A phenylalanine, set among small and branched nonpolar residues on a helical surface, marks the site addressed here on 2-amino-4-hydroxy-6-hydroxymethyldihydropteridine pyrophosphokinase from Thermodesulfobacteriota, an enzyme of folate biosynthesis. The binder is a helical miniprotein of 82 residues. All structures and effects on binding are computed rather than measured.

Target sequence: MHKVFVGIGSNLGDKKSYCKRALAFLNILPQTKIKRCSSFYLTEPVKEKNQPWFLNLVVLLQTDLGYQQLFFWLKHIEHILGRFPTWEKGPRIIDLDLLLYDDLIINSPNLIIPHPQFHKRGFVLAPLAEIAQEEIHPLLKQSFKQLWANHKFKEWVIRLK

Starting binder sequence: MIEELARKVEAAFKKKGVPVSFNDPEQVRRLARRFRRAKDHKHDVLAEFLEDYLEGRERGDPKGAERALADFLLAAYIFFLQ

The two are predicted to dock like this:
Amino acid sequence: MHKVFVGIGSNLGDKKSYCKRALAFLNILPQTKIKRCSSFYLTEPVKEKNQPWFLNLVVLLQTDLGYQQLFFWLKHIEHILGRFPTWEKGPRIIDLDLLLYDDLIINSPNLIIPHPQFHKRGFVLAPLAEIAQEEIHPLLKQSFKQLWANHKFKEWVIRLK
Amino acid sequence: MIEELARKVEAAFKKKGVPVSFNDPEQVRRLARRFRRAKDHKHDVLAEFLEDYLEGRERGDPKGAERALADFLLAAYIFFLQ
């Protein structure tokens, strides 16, 4: 059994519906169970100010899937959700990011674990600190609480009820 | 492609002795209740999609209902046929 953190984000369409459907598909994956789920967070875009705000959350999974199988399923769920509004054609933006898989360090062309930027993203750190504040980043050797406390970006990250 | 998936899922349920017509709301309710009786979160996911489907039909939201049924068929395929 493996401990995995996954980031979920949407900034287009019915964002809450996309995020909830992503959670449902994560729960149905073979050998996989959601252990904890953060609150939803409304977050300000950093680079392109004209796009809609994001809805973000983070989940803690327990799984027997290997990290490559899990990554394949995450991309498949993104595809399912982006391709199946049957009455409306076009992408719906949903992101499922593999943040951590146990203490593994993977650096390959298509998958990097720990996610290379998550310690610099308030929309990831806030929900991680909410559900797993004592967990340690395997490269940075700091807890999620410490990473959040030392966070310096000024974008809005608003916890929703 | 969704129609083919529906046929595969319906055939699998028929083999298990649980035939269902998704155009019959009462059959769908019975299936959702059956999933809820398993008392585990994977069956709860399946039930939730069916319940969303019924809710969409009841309030006259055909797009929401179609989406929920498609989600159910894909989740059922993953759960039962993978």

The phenylalanine is target F25, which lies in a helical stretch with R21, A24, N27 and I28. A loop containing L29 and P30 leads on to a strand carrying T32 and K33. The binder meets this surface with its third and fourth helices. Each mutant is compared with the template, meaning the best design up to that point, initially the starting binder.

## Mutant K63E

The predicted verdict on K63E is essentially unchanged binding. Binder K63, in helix 4, rests against target W87, whereas the glutamate makes no lasting contact with the target. Elsewhere, binder Q82 comes to lie against target P30. Since even a charge reversal is tolerated, the lysine probably contributes little. The template stays as it is.

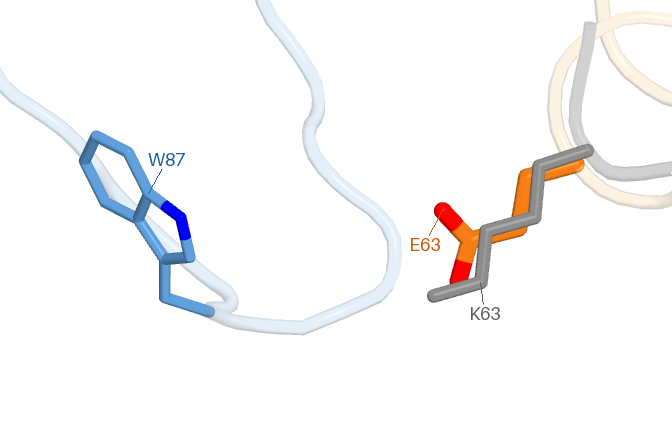
K63E near target W87, with the old side chain in gray, the new one in orange and target residues in blue. In every panel, a dashed line is a polar contact in that particular model; the text counts only contacts that most of the models share.

## Mutant R67Y

As a result of R67Y, a great deal of predicted affinity is lost. Binder R67, in helix 4, lies against target R21 despite their shared positive charge. Tyrosine would remove that repulsion, yet the mutant cannot be placed reliably on the target, so no new contacts can be read. The flexible arginine may fit where a rigid ring does not. R67 is retained.

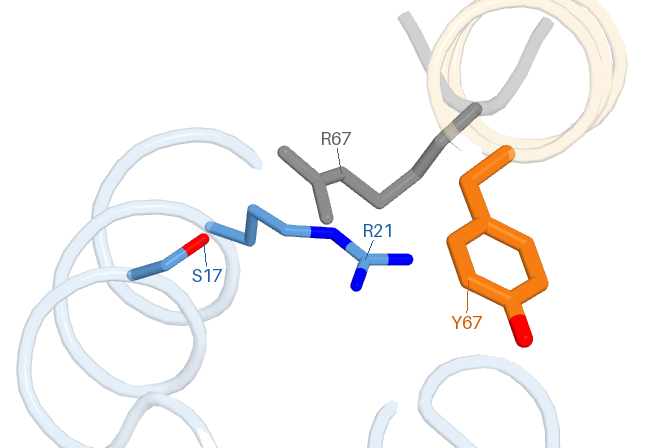
R67Y with target S17 and R21.

## Mutant L74S

L74S probably leaves the binder holding the target much more tightly. In helix 4, the leucine contacts target F25 and F84; the serine keeps F25 and exchanges F84 for I80. Shrinking a hydrophobic interface residue usually costs binding, but here the leucine may be too bulky to let the helix settle against the target. L74S is carried forward in the new template.

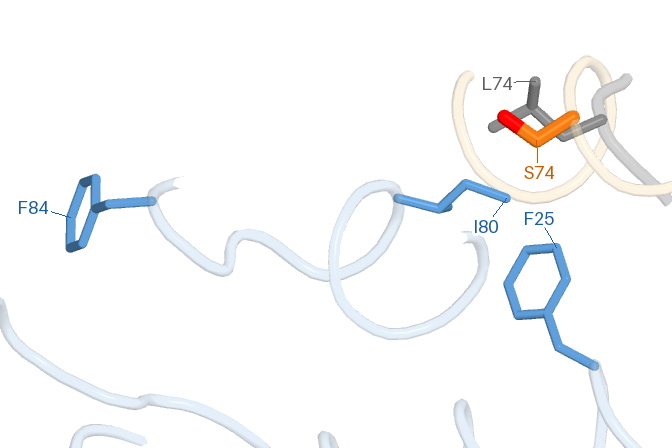
L74S with target F25, I80 and F84.

## Mutant K42F

For the K42F mutant, we would expect binding to be far weaker than the template's. Binder K42, in helix 3, hydrogen-bonds to the backbone of target N27, L29 and T32, where the helix gives way to the loop and strand. Such turns often expose carbonyl oxygens, which suit a positively charged donor. Phenylalanine cannot supply these bonds, and no dependable binding mode emerges. The mutation is discarded.

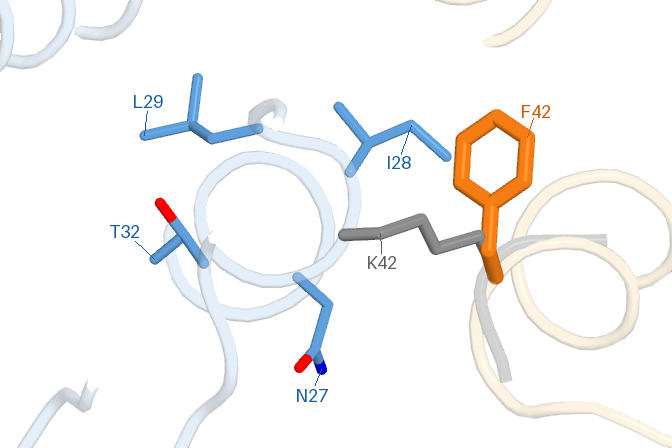
K42F overlaid on the template's pose, with target N27, I28, L29 and T32.

## Mutant K42R

The computed outcome of K42R is a more stable complex. In place of the lysine's bonds to target N27, L29 and T32, the arginine hydrogen-bonds to the backbone of I28 and lies against that residue. Neighboring binder H41 also gains a hydrogen bond to the T32 backbone and a contact with K33. Arginine preserves a long, charged donor, and the benefit may come partly from the repositioned histidine. K42R joins L74S in the template.

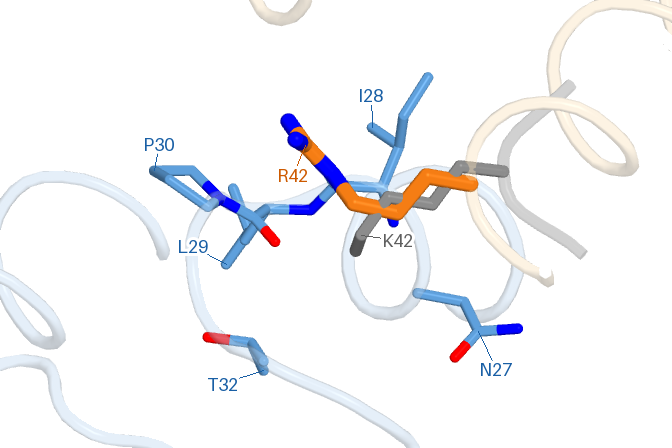
K42R with target N27, I28, L29, P30 and T32.

## Mutant F49Y

The predicted verdict on F49Y is sharply reduced binding. Binder F49, in helix 3, covers target A24 and F25. The tyrosine keeps A24 but loses F25, which binder A75 now contacts. The added hydroxyl presumably fits poorly in this nonpolar patch and shifts the ring away from its aromatic partner. F49 stays.

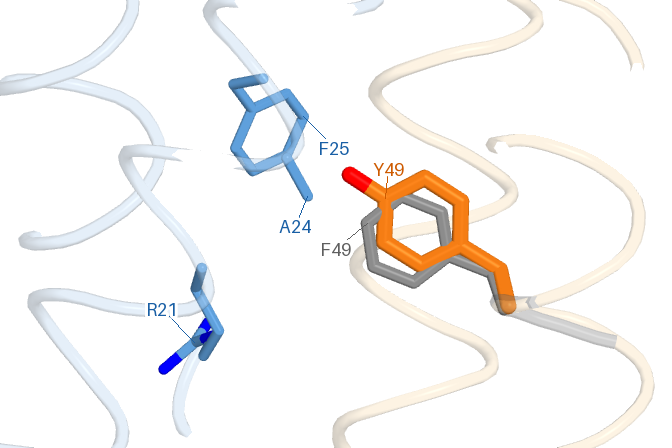
F49Y with target R21, A24 and F25.

## Mutant K63R

As a result of K63R, predicted affinity is neither appreciably gained nor lost. In the current template, binder K63 has no persistent contact with the target, and the arginine only grazes target W87. Together with K63E, this suggests a peripheral position that is indifferent to the sign of its charge. The mutation is not adopted.

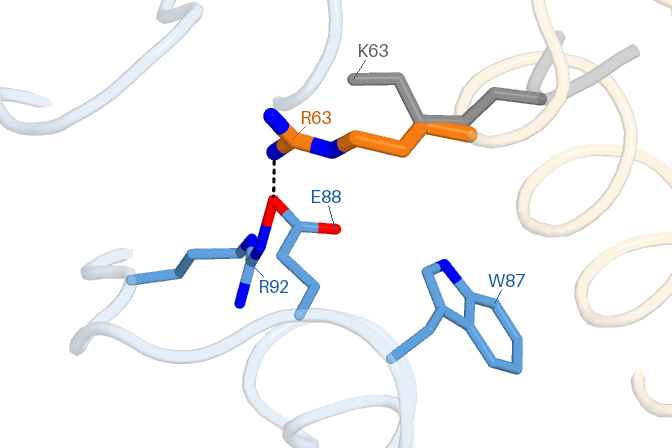
K63R with target W87, E88 and R92.

## Mutant R42H

R42H probably leaves the binder holding the target far less tightly. Like the arginine, the histidine lies against target I28, but its backbone hydrogen bond goes to L29 instead of I28. Such similar contacts do not explain so large a drop. Histidine is shorter and mostly neutral, so reach and positive charge may matter more than a hydrogen bond alone. The template keeps R42.

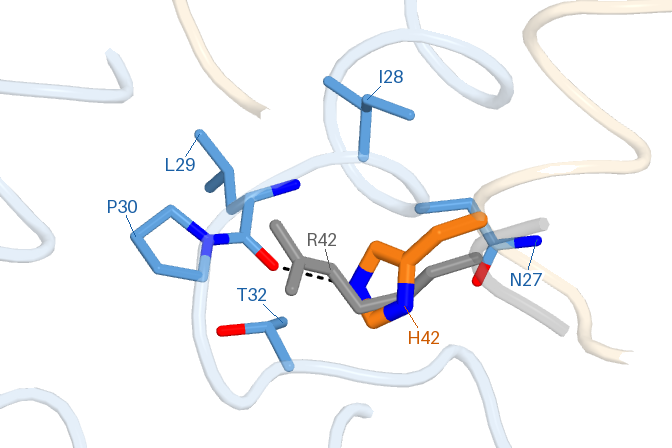
R42H with target N27, I28, L29, P30 and T32.

## Mutant K14R

For the K14R mutant, we would expect binding to be on par with the template's. Binder position 14 lies in helix 1, away from the interface, and neither side chain engages the target. A swap that conserves charge here has little to act on. The template is unchanged.

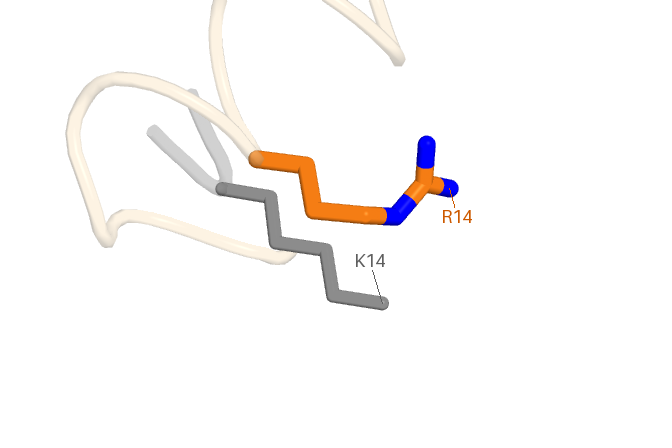
K14R, with no target residue close enough to be drawn.

## Mutant R42L

The computed outcome of R42L is a severely destabilized complex. Leucine could in principle replace the arginine's nonpolar contact with target I28, but it has no donor for the backbone, and the mutant finds no well-defined position on the target. As with phenylalanine, hydrophobic bulk seems a poor substitute for a charged donor at binder position 42. R42 is retained.

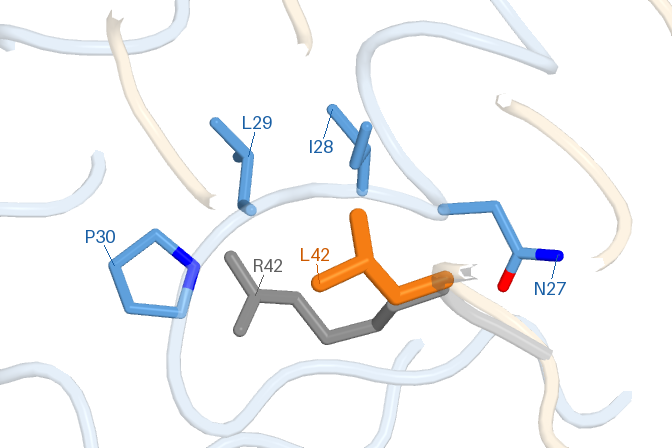
R42L overlaid on the template's pose, with target N27, I28, L29 and P30.

## Mutant E66Y

The predicted verdict on E66Y is little change in binding. Binder E66, in helix 4, makes no sustained contact with the target, and the tyrosine merely brushes target P85. Aromatic rings can stack well on proline, but this encounter is apparently too glancing to count. The mutation is not carried forward.

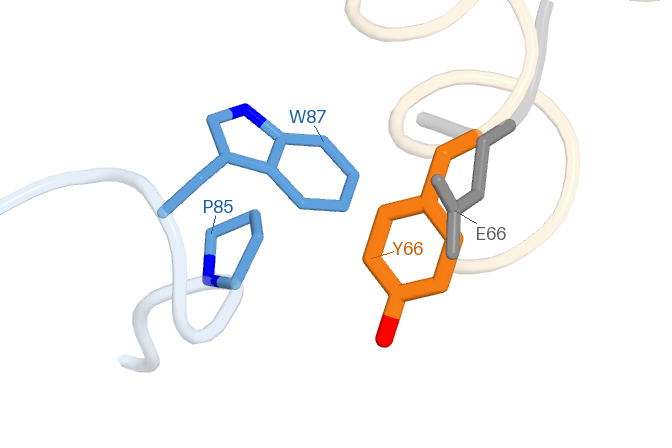
E66Y with target P85 and W87.

## Mutant A75S

As a result of A75S, much of the predicted affinity is lost. Binder A75, in helix 4, makes only light contact with target F25 and I28, yet with serine there the complex has no reliable arrangement. A hydroxyl facing these nonpolar side chains may shed water without finding a partner, and serine also favors a helix less than alanine does. A75 stays.

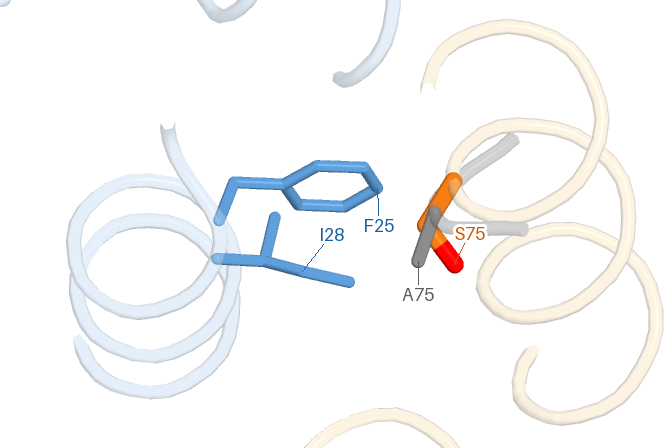
A75S with target F25 and I28.

## Mutant A75W

A75W probably leaves the binder holding the target much less tightly. The alanine's light touch on target F25 and I28 might suggest space to fill, but the tryptophan mutant yields no trustworthy placement. The indole is likely too large for the gap. Taken with A75S, this implies that the position needs a side chain both small and nonpolar. The template is kept.

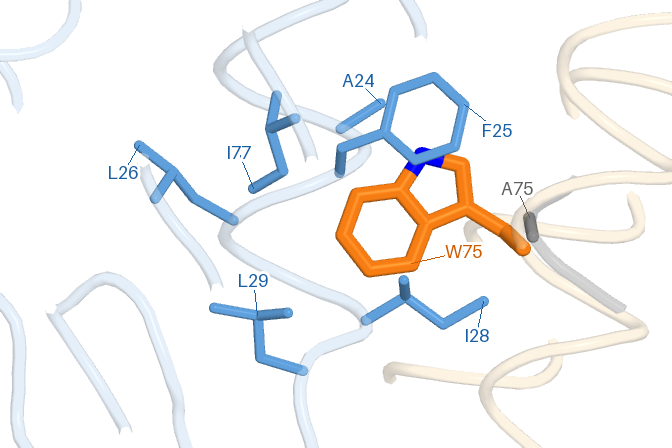
A75W overlaid on the template's pose, with target A24, F25, L26, I28, L29 and I77.

## Mutant D71N

For the D71N mutant, we would expect binding to be far weaker than the template's. Binder D71, in helix 4, forms a salt bridge with target R21 and rests against F25. Asparagine has nearly the same shape but no charge, and the mutant lacks a convincing docked arrangement. The carboxylate therefore appears important, perhaps also because it offsets the repulsion between binder R67 and target R21. D71 is retained.

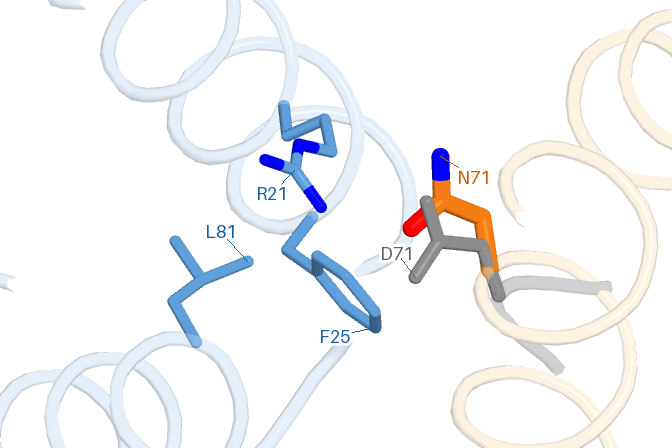
D71N with target R21, F25 and L81.

## Mutant Q82W

The computed outcome of Q82W is a complex about as stable as before. Binder Q82, the final residue, lies in a loop against target W73. The tryptophan keeps that contact and adds target F72. The extra aromatic contact brings no clear benefit, possibly because a mobile chain end holds it only loosely. The mutation is not adopted.

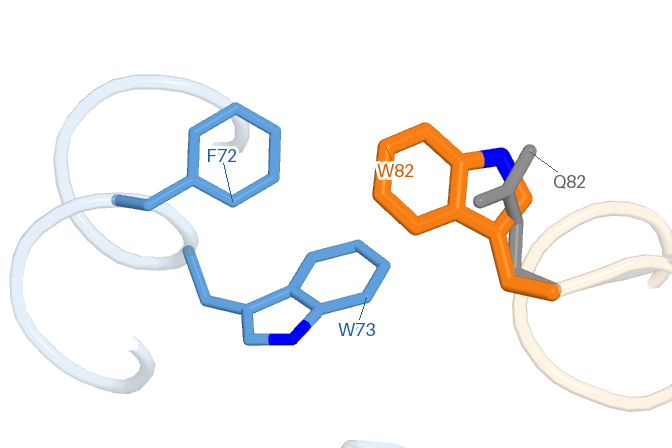
Q82W with target F72 and W73.

## Final design and preferences of the site

The best design is L74S+K42R. It is predicted to bind far better than the starting binder, with a confidently modelled interface.

Final binder sequence: MIEELARKVEAAFKKKGVPVSFNDPEQVRRLARRFRRAKDHRHDVLAEFLEDYLEGRERGDPKGAERALADFLSAAYIFFLQ

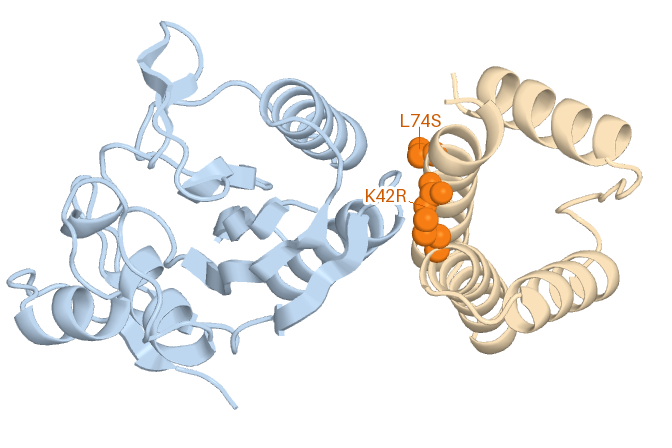
The final complex, with the target in pale blue, the binder in pale orange and the side chains that differ from the start as orange spheres.

The predictions favor a close-fitting nonpolar core over target A24, F25 and I28, supplied by binder V45, L46, F49, I78 and F79, of which only F49 is tested by mutation. Position 49 prefers phenylalanine to tyrosine. Small side chains suit the part of helix 4 facing target F25, with serine favored over leucine at binder position 74, and alanine over both serine and tryptophan at 75.

Polar contacts flank this core. On one side, the target backbone around I28 favors a long, positively charged donor at binder position 42, arginine more than lysine, with binder H41 bonding to the backbone of target N27 and T32. On the other, target R21 favors the negative charge of binder D71, while binder R67 is better kept than replaced with tyrosine.

The changes predicted to cost most are a neutral side chain at binder position 42 or 71, a hydroxyl at 49 or 75, and a large ring at 67 or 75. The substitutions tried at binder positions 14, 63, 66 and 82 make little predicted difference, even when they add a contact at the rim.